The binder covers a face of a WYL domain-containing protein from Asticcacaulis, where β-strands and neighbouring loops present aromatic and aliphatic side chains among charged ones, including several arginines. The binder is a nanobody, and both chains are numbered sequentially, without an antibody numbering scheme.

Target: MAEAPQASSTRNVEHEQALCQAIIAGVQVILRYEDGKNERTFEPFAVYYTAKDRSRVSVSGVQVRDSAKPIGPSTPQAFDVAKITRITITSKKFKPDPRFTPTDRLYANGIICYAKV

Starting nanobody: QVQLVESGGGLVQAGGSLRLSCTASGRTSSLKNMAWFRQAPGKERDRVSAIELSGGSTWYHDSVKGRFTISRDNAKNTVYLQMNSLKPEDTAVYYCAANDVPFSNLEDDMDYWGQGTQVTVSS

A model of the two together, with the target as the first chain:
Amino acid sequence: MAEAPQASSTRNVEHEQALCQAIIAGVQVILRYEDGKNERTFEPFAVYYTAKDRSRVSVSGVQVRDSAKPIGPSTPQAFDVAKITRITITSKKFKPDPRFTPTDRLYANGIICYAKV
Amino acid sequence: QVQLVESGGGLVQAGGSLRLSCTASGRTSSLKNMAWFRQAPGKERDRVSAIELSGGSTWYHDSVKGRFTISRDNAKNTVYLQMNSLKPEDTAVYYCAANDVPFSNLEDDMDYWGQGTQVTVSS
């Protein structure tokens, strides 16, 4: 049985860097999350610290497709990066949601990278 | 400055249904997201479902998709979680949570929490 990590999650720096590459390039990613087998098409805006001690990192953006429910509206979404199990960077460009701003209170613990608008 | 009160928990047989309600009071006009989390004994609290209050966009954990439906009544500052086809593994304390930030319904990004309501699904 896989042991659930108790120590606050181990950061996945490779996934953080991949998301930052996608954010800088302005392209969609496809990701899998936790135990799910479905693929999520995601438009990332920012990789940010969710804890002051920098032990936890999340990515915010908009999920535009879920392979398990391919018809449905886009949903604003954040993911704990340590719980992402697979990331594929695509070539499909997107414009960030106009509500995104790097000065939002959500990012108060610091931003690693974010989409320029 | 925002209070959240859950209701609708209880004991139900497997295959049954329950509807949870969460009503927000206080300074509710700034709220952006409301969400349901659950915690079974000895387990970490998991995100179950969430709704963006202005646009109505919804999120569901994969383990509840197709069985649970979140909805809102903004006039009453209330969100609902309709739980159908309940399984024993859905047994948990269900918590309502809310925040005033865009783009996140993660547990760490929630500002307000209810006290929880017990849901027990017997086999």

All structures and binding outcomes here are computational estimates, and none has been measured. Mutations are always in the binder, and each mutant is built on the running best and compared with it.

The first mutant, G to R at position 55 in CDR2 with N to T at position 105 in CDR3, is predicted to improve binding and becomes the running best. The new arginine sits near the like-charged target R99, and position 105 gives up a faint contact with target Q77, so neither explains the gain. Binder F103 does add a backbone hydrogen bond to that glutamine.

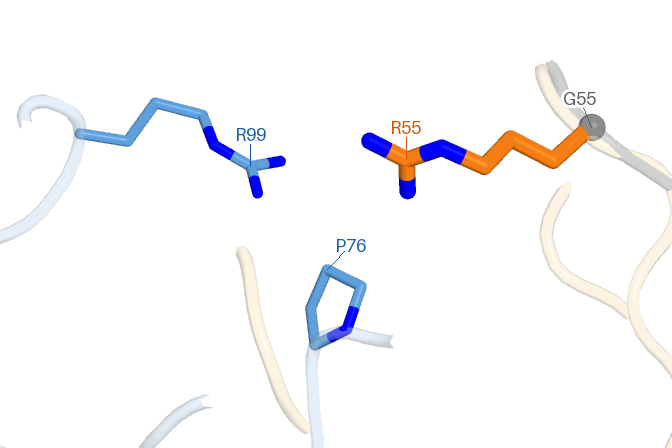
G to R at position 55 near target P76 and R99, with the old side chain gray, the new one orange and target residues blue. Here and below, any dashes link polar atoms that lie close in one sampled model; only those that persist from model to model count as bonds in the text.

S to L at position 104 in CDR3 is predicted to destabilize the complex severely. The serine lies lightly against target Y48, A78 and L106, whereas the leucine mutant has no reliable docked structure. There may be too little room here for a branched side chain.

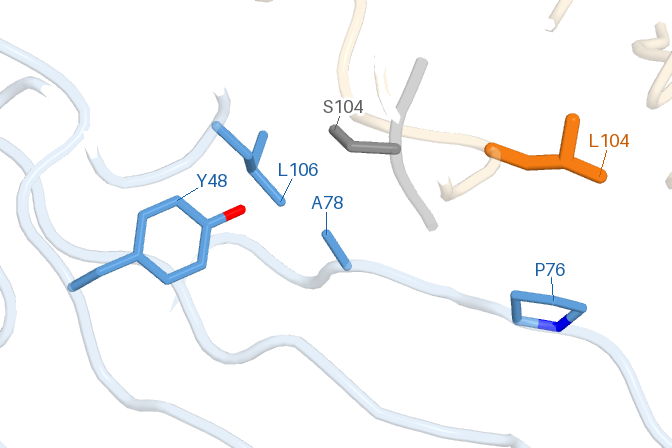
S to L at position 104, with target Y48, A78 and L106.

With P to V at position 102, F to L at position 103 and D to S at position 111, predicted affinity falls sharply and no convincing pose remains. These CDR3 residues had supplied, respectively, packing on target D104, packing among target F45, P76, R99 and F100, and a salt bridge to target R105. Any of them could account for the loss.

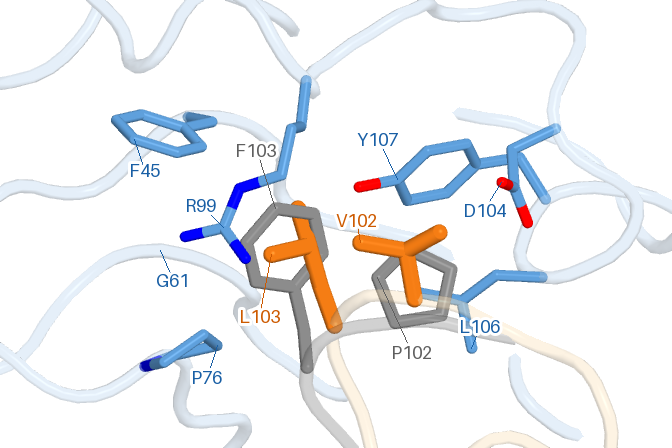
P to V at position 102 and F to L at position 103, with target F45, P76, R99 and D104.

D to E at position 100 is predicted to stabilize the complex and is kept. The aspartate forms a salt bridge with target R105, while the longer glutamate only grazes it. That bridge seems dispensable, but the contacts do not explain the improvement.

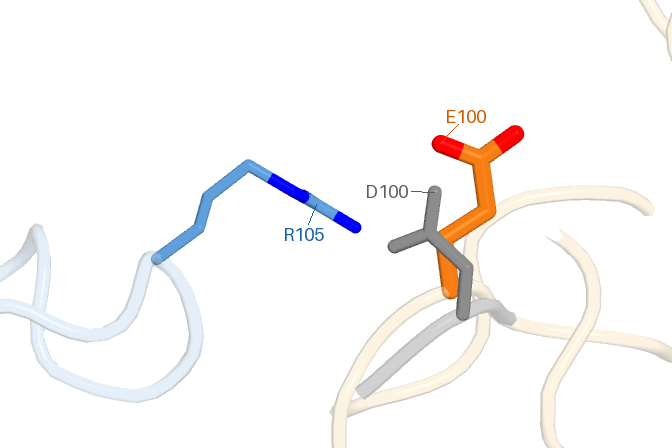
D to E at position 100 beside target R105.

Predicted affinity drops steeply with D to W at position 109. The aspartate hydrogen-bonds to target Y48 and rests on target L106, whereas the tryptophan mutant cannot be placed with confidence. An indole ring is probably too bulky for this spot.

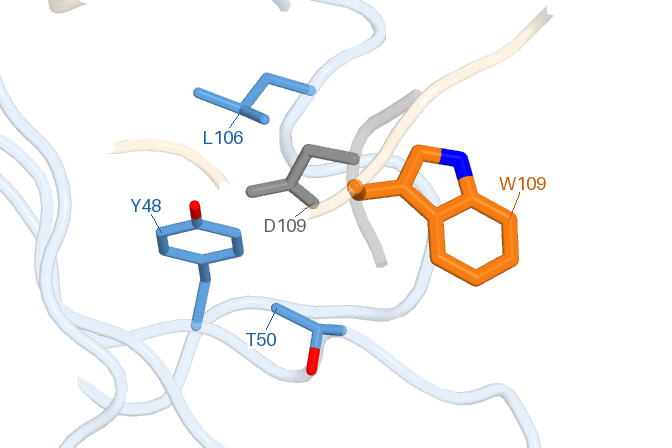
D to W at position 109, overlaid on the earlier pose, with target Y48, T50 and L106.

D to N at position 109 is predicted to improve binding greatly, giving a new running best. Asparagine keeps the aspartate's shape and its packing on target L106, but loses the charge and the hydrogen bond to target Y48. In the binder's framework, E44 gains a salt bridge to target K83 and R47 a hydrogen bond to the backbone of target A78. The benefit may therefore come from a wider adjustment of the interface.

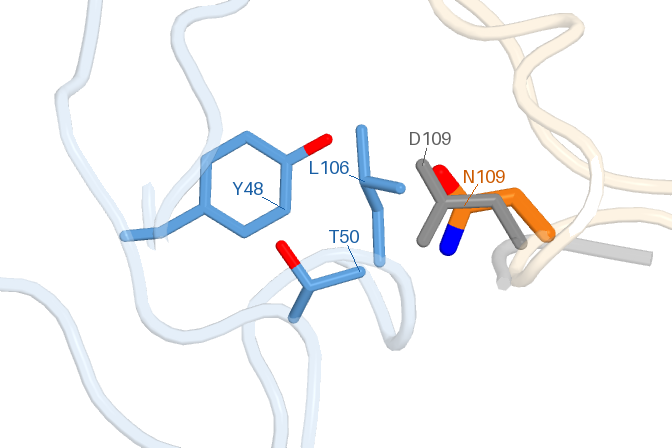
D to N at position 109, with target Y48, T50 and L106.

Combining S to D at position 57 with S to P at position 104 is predicted to impair binding badly, leaving no trustworthy pose. The serines had rested on target T75 and L106, respectively. Proline restricts the backbone and aspartate adds a charge, and their effects cannot be separated.

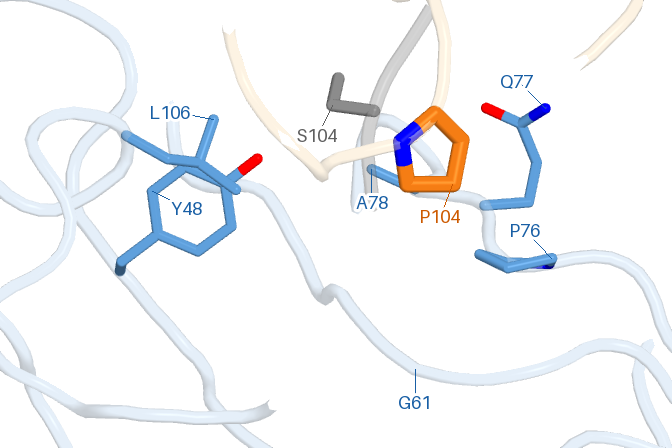
S to P at position 104, overlaid on the earlier pose, with target Y48, A78 and L106.

For R to W at position 55, predicted affinity falls a long way. Removing a positive charge near target R99 might look helpful, yet the mutant has no dependable binding mode. A broad, rigid ring may fit poorly where a flexible arginine can turn aside.

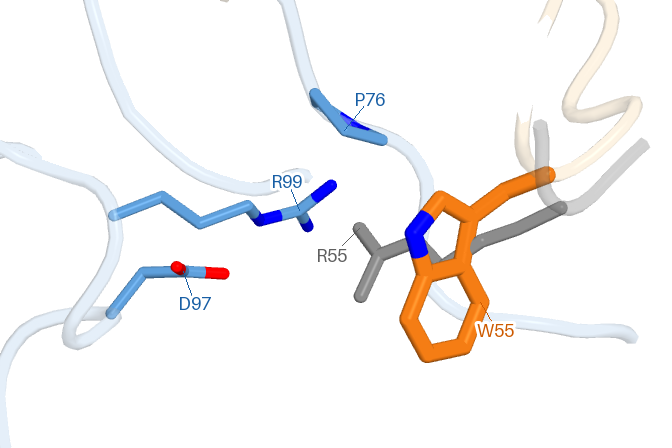
R to W at position 55, with target P76, D97 and R99.

S to A at position 104 together with N to L at position 109 is predicted to destabilize the complex strongly. Both original residues lie against target L106, and with both replaced the docking becomes uncertain. Neither mutation is isolated, but the result fits a preference for small polar groups at these positions, even beside a leucine.

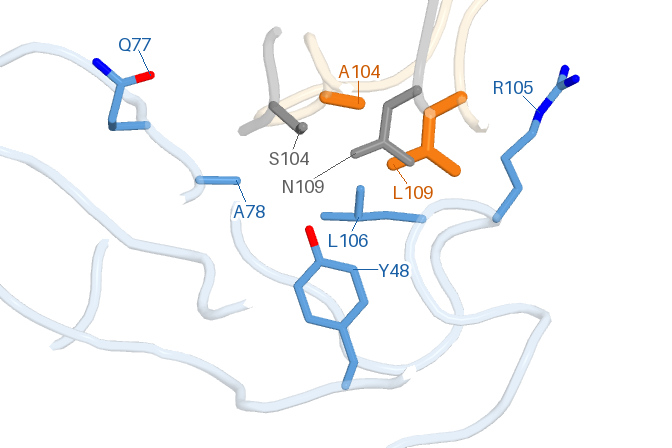
S to A at position 104 and N to L at position 109, with target Y48, A78 and L106.

E to Q at position 52, R to E at position 55 and W to F at position 59 together lower predicted affinity. Position 52 trades its salt bridge with target R99 for hydrogen bonds to target T75 and the P76 backbone, and the new glutamate lies on target T75. The tryptophan had covered target R40, Q77 and F79 and hydrogen-bonded to Q63, but the smaller phenylalanine keeps only Q77. The pose also shifts, and binder E44 and R47 lose their polar contacts, so no single cause stands out.

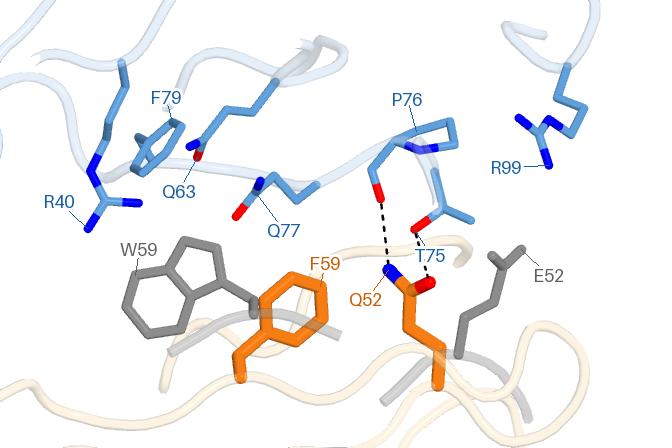
E to Q at position 52 and W to F at position 59, with target R40, T75, Q77, F79 and R99.

Predicted affinity rises with S to G at position 57, which is carried forward. The serine packs on target T75, while glycine just brushes target P73, S74 and T75. Binder T58 now hydrogen-bonds to target K69 instead of T75, and binder R55 forms a salt bridge with target D97. Glycine's flexibility may let CDR2 settle more comfortably.

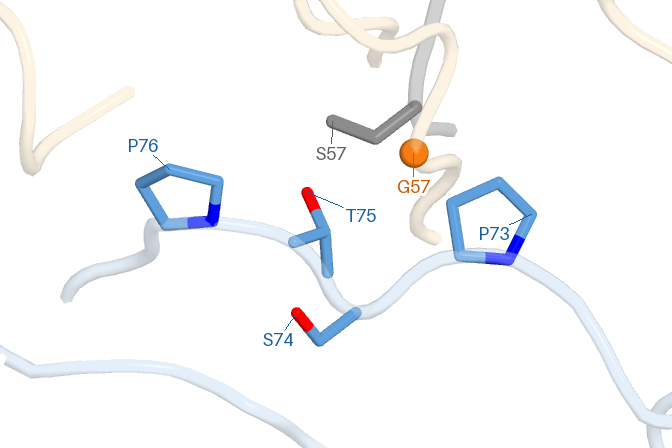
S to G at position 57 beside target P73, S74 and T75.

M to T at position 34 in CDR1 leaves predicted binding essentially unchanged and is not kept. Neither residue makes a lasting contact with the target. Binder F103 picks up target V62 and binder N109 hydrogen-bonds to target Y48, without net benefit.

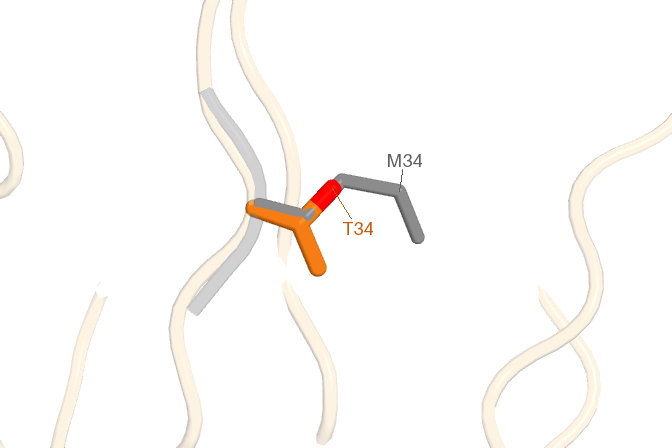
M to T at position 34, with no target residue close enough to draw.

G to V at position 56 is predicted to impair binding heavily. Valine packs on target P73, which the glycine hardly reaches, but binder R55 loses its bridge to target D97, and the T58 backbone and Y60 of the binder lose contacts with target K69. The added bulk probably displaces the loop, costing more than the new packing returns.

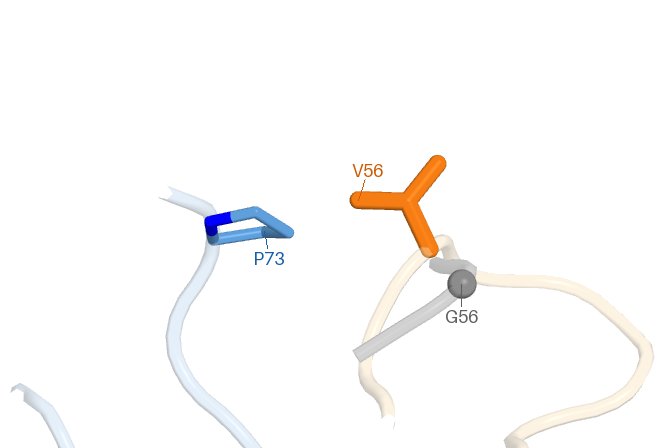
G to V at position 56 next to target P73.

S to A at position 54, P to L at position 102 and N to D at position 109 are jointly predicted to stabilize the complex, and all enter the running best. Position 54 loses a marginal contact with target R99. Leucine packs on target P76 and R99, where proline only skimmed target P76 and D104, and the restored aspartate hydrogen-bonds to target Y48. The leucine's packing is a plausible contributor, though unproven. Since asparagine was earlier favored at 109, this reversal need not be helpful in itself.

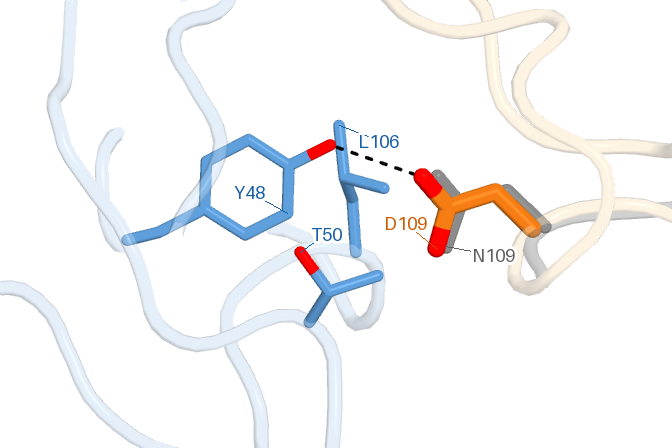
N to D at position 109, with target Y48, T50 and L106.

L to W at position 106 brings a large fall in predicted affinity. The binder's leucine sits on the target strand at A78 and F79, and with tryptophan no credible pose emerges. This patch seems to suit a medium-sized hydrophobic group with little space to spare.

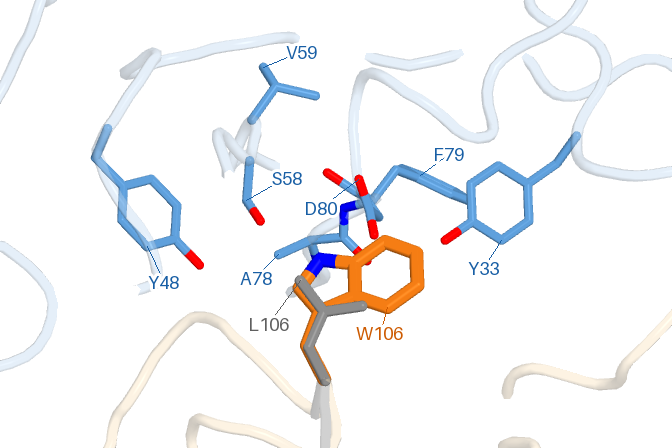
L to W at position 106, overlaid on the earlier pose, with target Y48, A78 and F79.

Predicted affinity holds about level with R to I at position 55 and F to H at position 103, so the running best stands. Isoleucine contacts target P73 instead of R99, and binder E52 loses its salt bridge to that arginine. Histidine retains the packing on target F45, P76, R99 and F100, drops G61 and V62, and hydrogen-bonds to target D97. Another flat ring can apparently serve here, although the mutations could be offsetting each other.

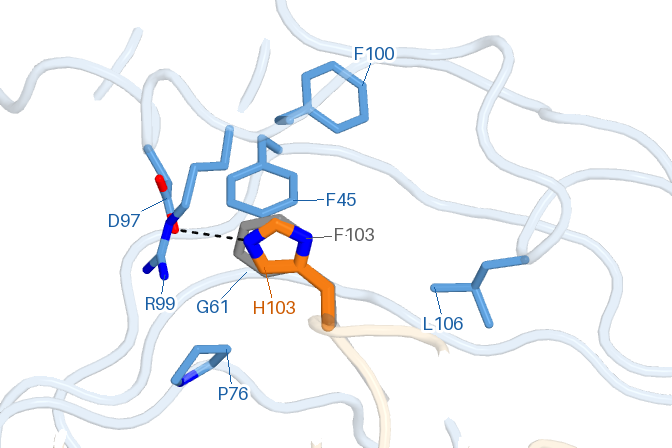
F to H at position 103, with target F45, P76, D97, R99 and F100.

F to G at position 103 is predicted to destabilize the complex markedly. The phenylalanine fills a pocket formed by target F45, G61, V62, P76, D97, R99 and F100, while glycine offers only a backbone hydrogen bond to target A78. Contacts made by binder Y60, D62 and T105 disappear too, suggesting that the ring anchors the wider interface.

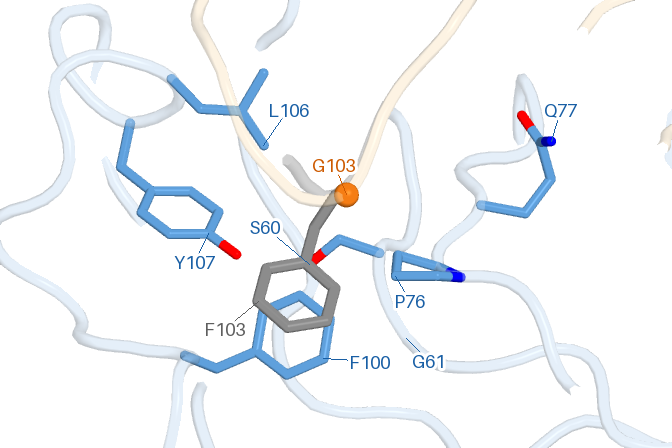
F to G at position 103, with target G61, P76 and F100.

The best design overall is predicted to bind far better than the start. It carries A54, R55, G57, E100, L102 and T105, with position 109 back at its original aspartate.

Final nanobody: QVQLVESGGGLVQAGGSLRLSCTASGRTSSLKNMAWFRQAPGKERDRVSAIELARGGTWYHDSVKGRFTISRDNAKNTVYLQMNSLKPEDTAVYYCAANEVLFSTLEDDMDYWGQGTQVTVSS

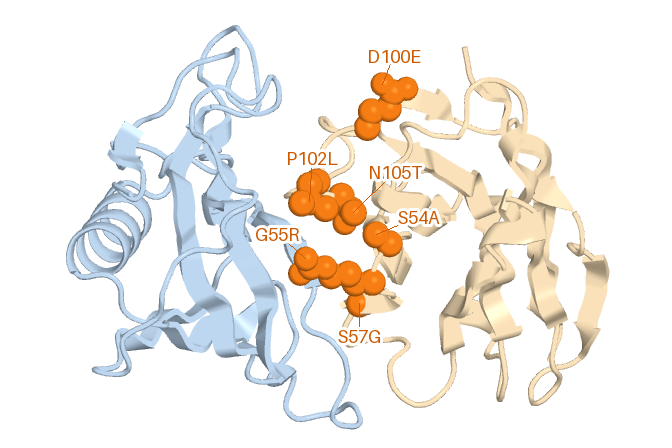
The final complex, with the target pale blue, the binder pale orange and side chains that differ from the start as orange spheres.

Against this target, the predictions favor a CDR3 with a ring at binder position 103, in the pocket around target F45 and F100, and leucine at 106 on target A78 and F79. Near target Y48 and L106, they favor serine at 104 and aspartate or asparagine at 109. In CDR2, they favor glycine at 56 and 57, beside the target stretch from P73 to T75.

The best model also packs binder L102 on target P76 and R99, and binder W59 on target Y33, R40, Q77 and F79. Binder E52, D62, D108 and D111 pair with target R99, R40, R56 and R105, respectively, though none of these contacts is tested alone. The changes to avoid, by these predictions, are removing the ring at 103, adding bulk at 56 or 104, and placing tryptophan at 55, 106 or 109.